Biochemist: The target is an Asp23/Gls24 family envelope stress response protein from Chloroflexota: MLGTSEGIQETIPGRIIVAPQVLRDIVHQTIAQIPGVARLAAARVGPWSLSGGVRLTIIEDRVRIDLALVVRPDVPFREVARQVQEEVARAIRDLTGLEVAAVNVLIADVEVEDRGPSPAPGSSGGA

The starting nanobody is: QVQLVESGGGLVQPGGSLRLSCAASGRTFSSSSVGLMAWFRQAPGQGLEAVATILVIYNKTYYADSVKGRFTISRDNSKNTLYLQMNSLRAEDTAVYYCAAIIPGPNGRWYWGQGTLVTVSS

Folding the sequences together gives this model.
């Protein structure tokens, strides 16, 4: 019987509002735990400007998430993108109750490993 | 199933303090079994406003601009309780305050308390 539960909710709570900063933080924290992701990156993707690497489009209780990633060089970045899509969508749905319309992922760059300096010829002299 | 019960509301003078409590039963705050917890309020003739939110798994808090610096959200896992410490209360803080929580799961679901009235008046 839907009327009983919905009646109580309709009387007390109005429209559920999840602040965009909460959603951005969920995305950032989720991605930080994915081994192949180096970072989010600011990017321009066609008509989109992804300041901070994340764009959220929220219509009522649906959200579209657009991401630009820098990935690590030794990981299959197609797999990283798929994992990001799955984990971000799951985190948003599970933690906020919002419906996720899409998670669009751009691989904006691959991180170049920061190699240490080569041994200098003089360092072999010791002392 | 989760039940939330608010307490601590009442009449208080401007400039005063009040602490609201929200006891959760069924599921607990002690694990990643709770996604968000929040305090909402609804003043007479106004819509529902999110006052303070805690993203439980990351222990990160968020506040409405109208209450920043005056209100503090916190939780006590050992007592399965969410708190809202309200300081420097003003007449515009008068509202029914609701505790709410999301339990993670397929299309997470909001659970609501029945509300507790806070009246700030001389």
């Amino acid at each position: 019987m839907l009327g009983t539960s919905e009646g109580i909710q309709e009387t007390i709570p109005g429209r559920i509002i999840v602040a965009p900063q909460v959603l951005r933080d969920i995305v950032h924290q989720t991605i930080a735990q994915i081994p192949g992701v180096a970072r989010l990156a600011a990017a321009r993707v066609g008509p989109w400007s992804l300041s901070g690497g994340v764009r959220l489009t929220i219509i009522e209780d649906r959200v579209r998430i657009d991401l630009a990633l820098v990935v690590r060089p030794d990981v299959p970045f197609r797999e990283v993108a798929r994992q990001v899509q799955e984990e971000v969508a799951r985190a948003i749905r599970d933690l906020t109750g919002l419906e996720v319309a899409a998670v669009n992922v751009l691989i904006a760059d691959v991180e170049v490993e920061d190699r240490g300096p080569s041994p200098a010829p003089g360092s072999s002299g010791g002392a | 199933q989760v039940q939330l019960v608010e307490s601590g509301g009442g009449l208080v003078q401007p400039g005063g303090s009040l602490r609201l409590s929200c006891a959760a039963s069924g599921r607990t705050f002690s694990s990643s079994s709770v996604g968000l917890m929040a305090w909402f309020r609804q003043a007479p003739g106004q819509g529902l406003e999110a006052v303070a939110t805690i993203l439980v798994i990351y222990n990160k808090t968020y506040y409405a601009d109208s209450v920043k610096g005056r209100f503090t959200i916190s939780r006590d896992n050992s007592k399965n309780t969410l708190y809202l410490q309200m300081n420097s209360l003003r007449a515009e803080d008068t509202a029914v305050y609701y505790c709410a929580a999301i339990i993670p799961g397929p299309n997470g679901r909001w659970y609501w308390g029945q509300g507790t009235l806070v009246t700030v008046s001389s």

Structural biologist: All structures here, and the effect of each mutation, come from computed predictions rather than measurements.

Biochemist: Numbering sequentially along each chain, what does Ile102Phe do in the binder's CDR3?

Structural biologist: It gives a predicted gain and becomes the parent sequence. Isoleucine lies against target Leu95 and Thr96. In a shifted pose, phenylalanine keeps both and reaches Gly97, so its broad ring probably covers this helix end better.

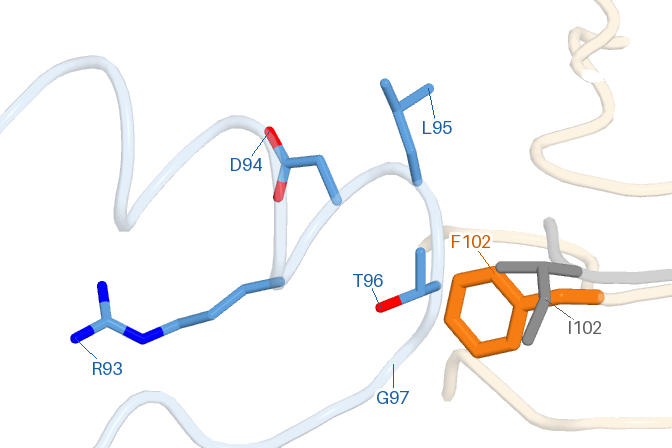
Ile102Phe beside target Arg93 to Gly97, with the old side chain gray, the new one orange and target residues blue. These views use one predicted model apiece and draw its polar contacts as dashes; the discussion ignores those that don't recur across predictions.

Biochemist: What about Phe102Leu?

Structural biologist: That ranks far worse. The ring's contacts with target Leu95, Thr96 and Gly97 give way to a complex that cannot be placed reliably. Hydrophobicity alone seems insufficient here.

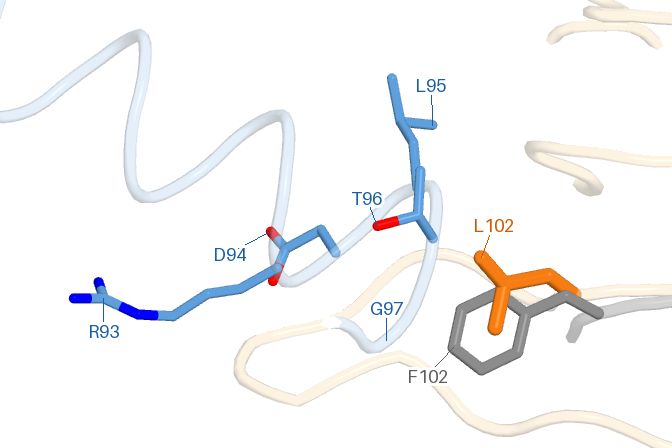
Phe102Leu beside target Arg93 to Gly97.

Biochemist: How do Leu36Asp, Leu55His and Phe102Tyr fare together?

Structural biologist: They bring a large predicted loss. In the parent sequence, Leu36 in CDR1 meets target Val18 and Thr96, Leu55 in CDR2 meets target Ile26, and Phe102 covers the helix end. The variant has no dependable pose. Charged or polar replacements for the leucines may suit these largely nonpolar partners poorly, but no single mutation can be blamed.

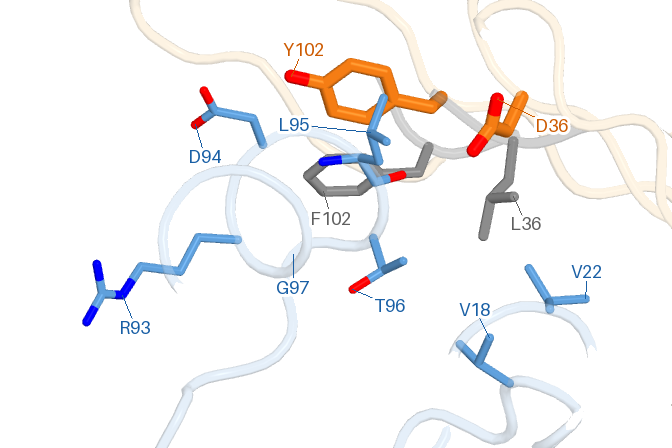
Phe102Tyr and Leu36Asp, overlaid on the parent pose, with target Val18, Val22 and Arg93 to Gly97.

Biochemist: And Tyr58Ser, in CDR2?

Structural biologist: It is predicted to be very damaging. Tyrosine rests against Gln29 on a target helix, whereas with serine the binder's placement is uncertain. Serine keeps a hydroxyl but presumably lacks the necessary reach and surface.

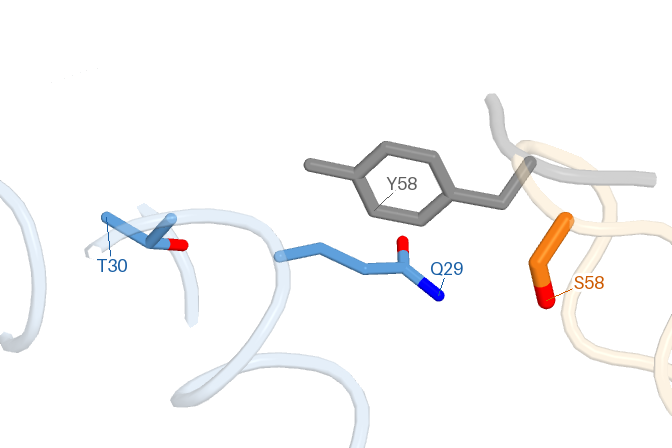
Tyr58Ser beside target Gln29 and Thr30.

Biochemist: What happens with Gly35Phe, Leu36Tyr and Trp110Arg?

Structural biologist: The variant ranks far worse. Beforehand, CDR1's Gly35 grazes target Leu95 and Leu36 meets Val18 and Thr96, while CDR3's Trp110 touches target Ile16 and hydrogen-bonds to the Thr96 backbone. Afterward, no trustworthy pose emerges. Crowding in CDR1 or exchanging the indole for a charge could each contribute.

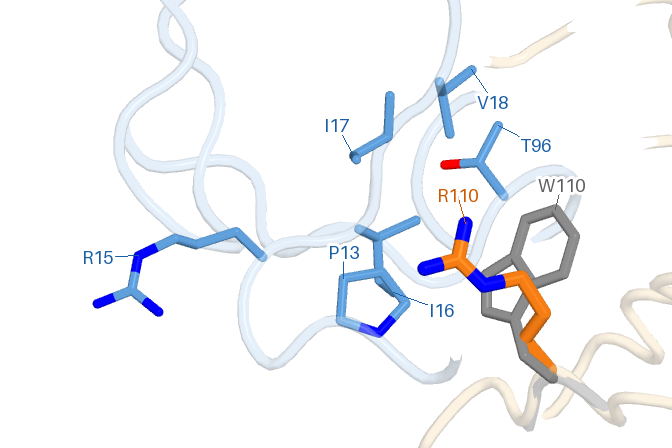
Trp110Arg, overlaid on the parent pose, with target Pro13, Arg15 to Val18 and Thr96.

Biochemist: What does Leu36His do alone?

Structural biologist: It causes a large predicted loss. Histidine keeps target Val18 but trades the Thr96 contact for a hydrogen bond to the Leu95 backbone. The pose shifts, bringing binder Leu55 to target Val22 and binder Tyr58 to target Leu95. These additions apparently cannot replace leucine's nonpolar fit.

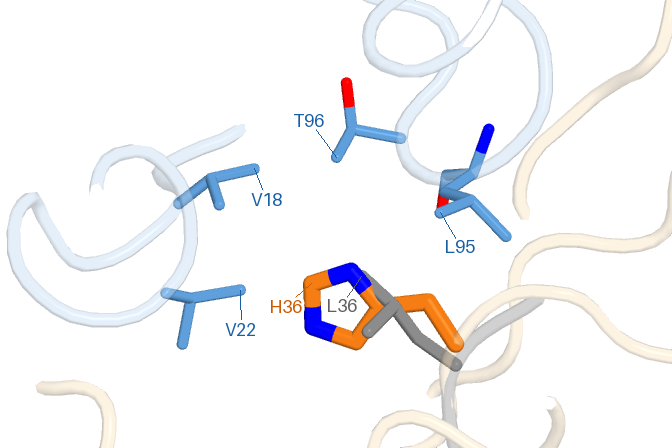
Leu36His among target Val18, Val22, Leu95 and Thr96.

Biochemist: And Phe102Tyr by itself?

Structural biologist: It is predicted to be advantageous and joins the parent sequence. The ring still covers target Leu95, Thr96 and Gly97, but the pose moves. Binder Leu48 reaches target Ile12 and binder Arg109 forms a salt bridge with target Glu6, while binder Trp110 leaves target Ile16. The new hydroxyl has no evident partner, so the benefit may be indirect.

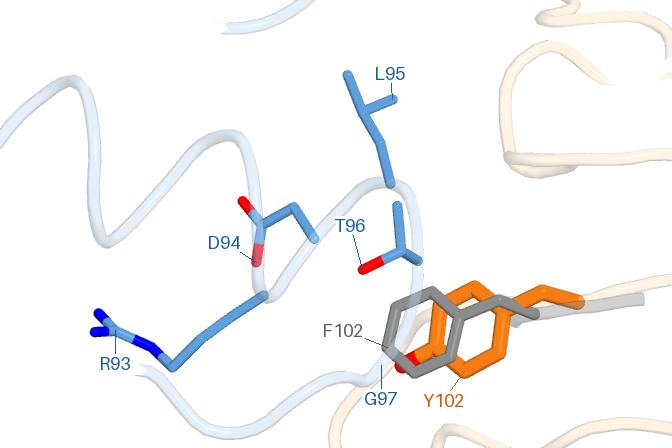
Phe102Tyr beside target Arg93 to Gly97.

Biochemist: How does Lys60Gly, in CDR2, compare?

Structural biologist: It ranks far worse. Lysine lies against target Asp25 and forms a salt bridge with it, and the glycine variant has no reliable placement. Glycine removes the charge and loosens the backbone, either of which could matter.

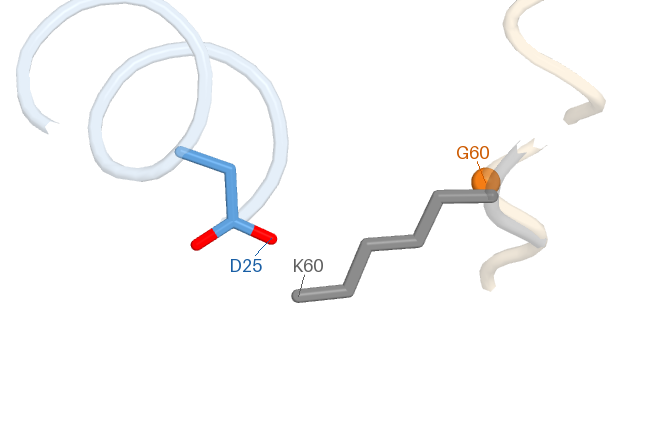
Lys60Gly, overlaid on the parent pose, with target Asp25.

Biochemist: What about Tyr58Leu, Tyr102Asn and Arg109Lys?

Structural biologist: Together they are predicted to be very damaging. In a shifted pose, Leu58 keeps target Gln29 and adds Asp25. Asn102 touches target Leu95 and hydrogen-bonds to its backbone but gives up Thr96 and Gly97, and Lys109 loses the bridge to target Glu6. Binder Leu36 also leaves target Val18. Reduced coverage of the helix end is one plausible cause among several.

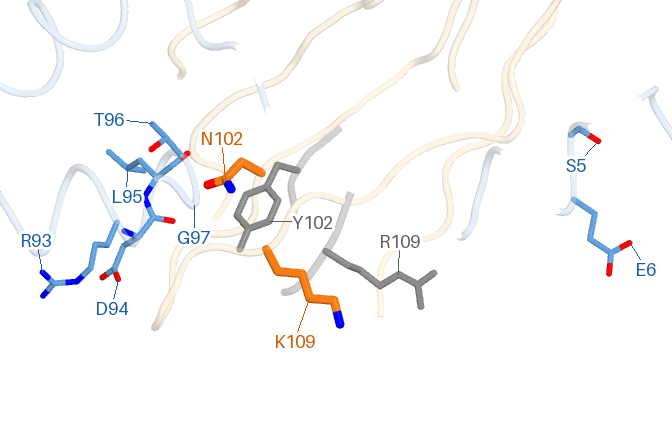
Tyr102Asn and Arg109Lys with target Ser5, Glu6 and Arg93 to Gly97.

Biochemist: And Val34Ile with Tyr102Arg and Arg109Lys?

Structural biologist: The predicted loss is large. Position 34 in CDR1 makes no lasting contact either way. Arg102 keeps target Leu95 and Thr96 and hydrogen-bonds to the Arg93 and Asp94 backbone, but loses Gly97. Lys109 again misses target Glu6, and binder Trp110 leaves target Gln9 and Ile17. The new hydrogen bonds seem not to offset the combined losses.

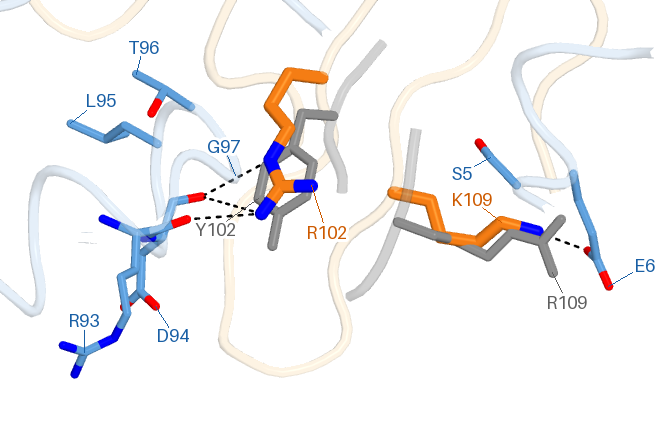
Tyr102Arg and Arg109Lys with target Ser5, Glu6 and Arg93 to Gly97.

Biochemist: Where does Tyr102His rank?

Structural biologist: It ranks worse. Like tyrosine, histidine covers target Leu95, Thr96 and Gly97, and it adds hydrogen bonds to the backbone of Asp94, Leu95 and Gly97. However, binder Arg109 loses target Glu6 and binder Trp110 loses target Gln9. A smaller, more polar ring may be only a partial substitute.

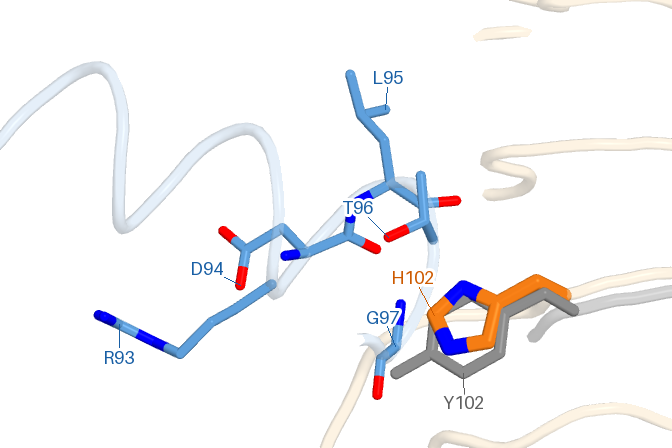
Tyr102His beside target Arg93 to Gly97.

Biochemist: What follows from Tyr62Phe, in CDR2?

Structural biologist: A large predicted loss. Tyrosine sits against target Gln21, Val22 and Asp25 and hydrogen-bonds to Asp25. Phenylalanine holds no consistent contact, the pose shifts, and the bridge to target Glu6 disappears. Since only the hydroxyl is removed, its hydrogen bond probably anchors the ring.

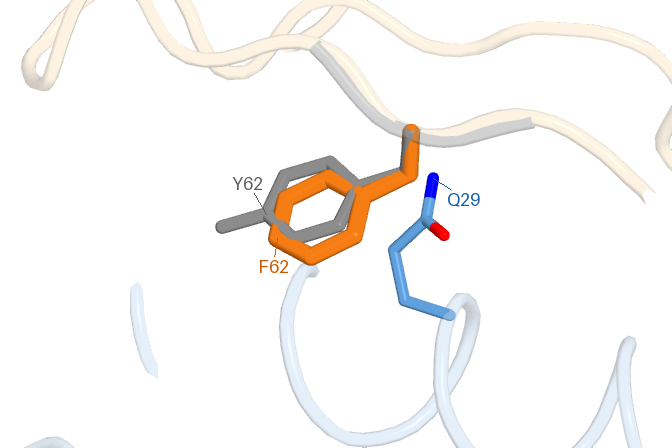
Tyr62Phe, with the parent binder overlaid on the new pose and target Gln29 shown.

Biochemist: And Tyr102Val?

Structural biologist: That is predicted to be very damaging. Of tyrosine's target partners, valine retains only Leu95. The binder shifts, and its Leu36 loses target Val18 and Thr96. Valine seems too short to fill the ring's place.

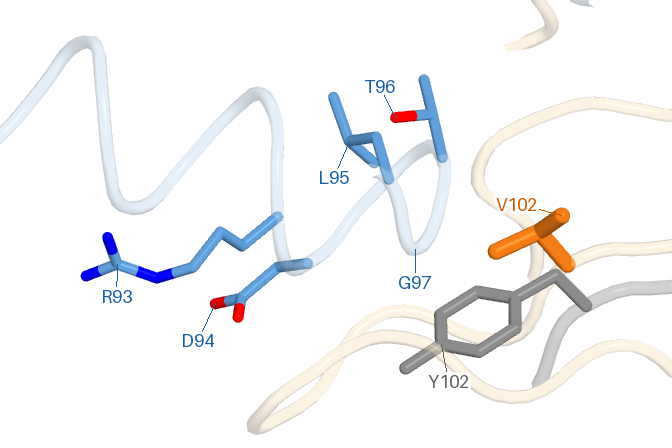
Tyr102Val beside target Arg93 to Gly97.

Biochemist: How about Leu36His, Tyr58Gln and Lys60Tyr?

Structural biologist: This variant ranks far worse. It replaces the leucine against target Val18 and Thr96, the ring against Gln29 and the charge paired with Asp25, leaving no credible pose. That agrees with the single mutations at these positions, though each one's share is unknown.

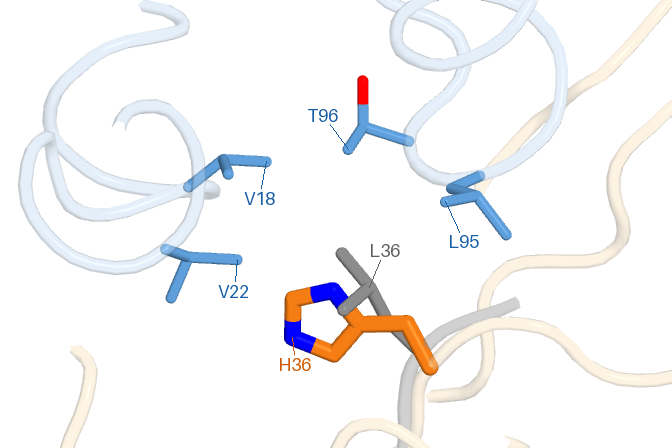
Leu36His, overlaid on the parent pose, with target Val18, Val22, Leu95 and Thr96.

Biochemist: What do Ser33Asn, Tyr102Phe and Pro104Arg do?

Structural biologist: They give a predicted gain and are all carried forward. Position 33 in CDR1 has no stable contact before or after, and Phe102 keeps target Leu95, Thr96 and Gly97. Where CDR3's Pro104 only brushes target Asp94, arginine lies against Asp94 and Leu95 and forms a salt bridge with Asp94. That may outweigh the lost contacts with target Ile12 and Glu6, but no variant isolates it.

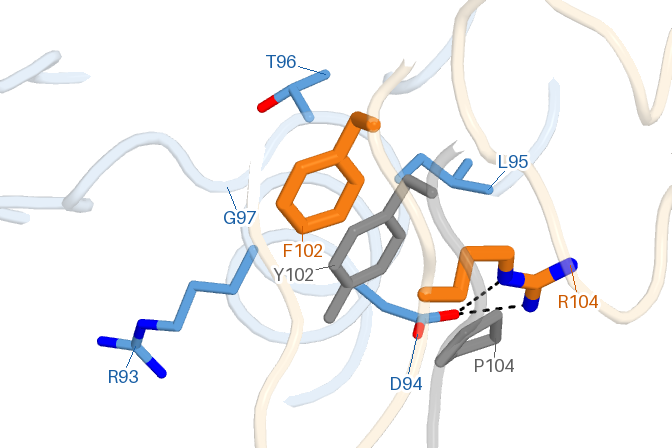
Tyr102Phe and Pro104Arg beside target Arg93 to Gly97.

Biochemist: Which sequence ranks best overall?

Structural biologist: The one carrying Ser33Asn, Ile102Phe and Pro104Arg ranks far better than the start and has a confidently predicted interface: QVQLVESGGGLVQPGGSLRLSCAASGRTFSSSNVGLMAWFRQAPGQGLEAVATILVIYNKTYYADSVKGRFTISRDNSKNTLYLQMNSLRAEDTAVYYCAAFIRGPNGRWYWGQGTLVTVSS

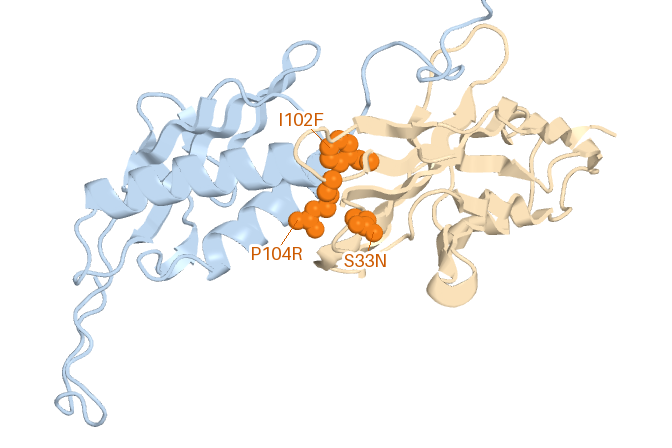
The whole final complex, with the target pale blue, the binder pale orange and side chains that differ from the start as orange spheres.

Biochemist: What does this target want from a binder?

Structural biologist: The predictions favor phenylalanine or tyrosine at binder position 102, over target Leu95 to Gly97, and nonpolar leucine at 36, against target Val18 and Thr96. In CDR2, they favor Tyr58's ring against target Gln29, with Lys60's positive charge and Tyr62's hydroxyl facing target Asp25.

The best design also sets binder Leu55 against target Ile26, Arg104 against Asp94, and Trp110 against Ile16 and the Thr96 backbone, although those positions change only in combinations.

The predictions argue against smaller aliphatic residues or histidine at 102, histidine at 36, serine at 58, glycine at 60 and phenylalanine at 62. In these variants, extra backbone hydrogen bonds do not make up for lost packing.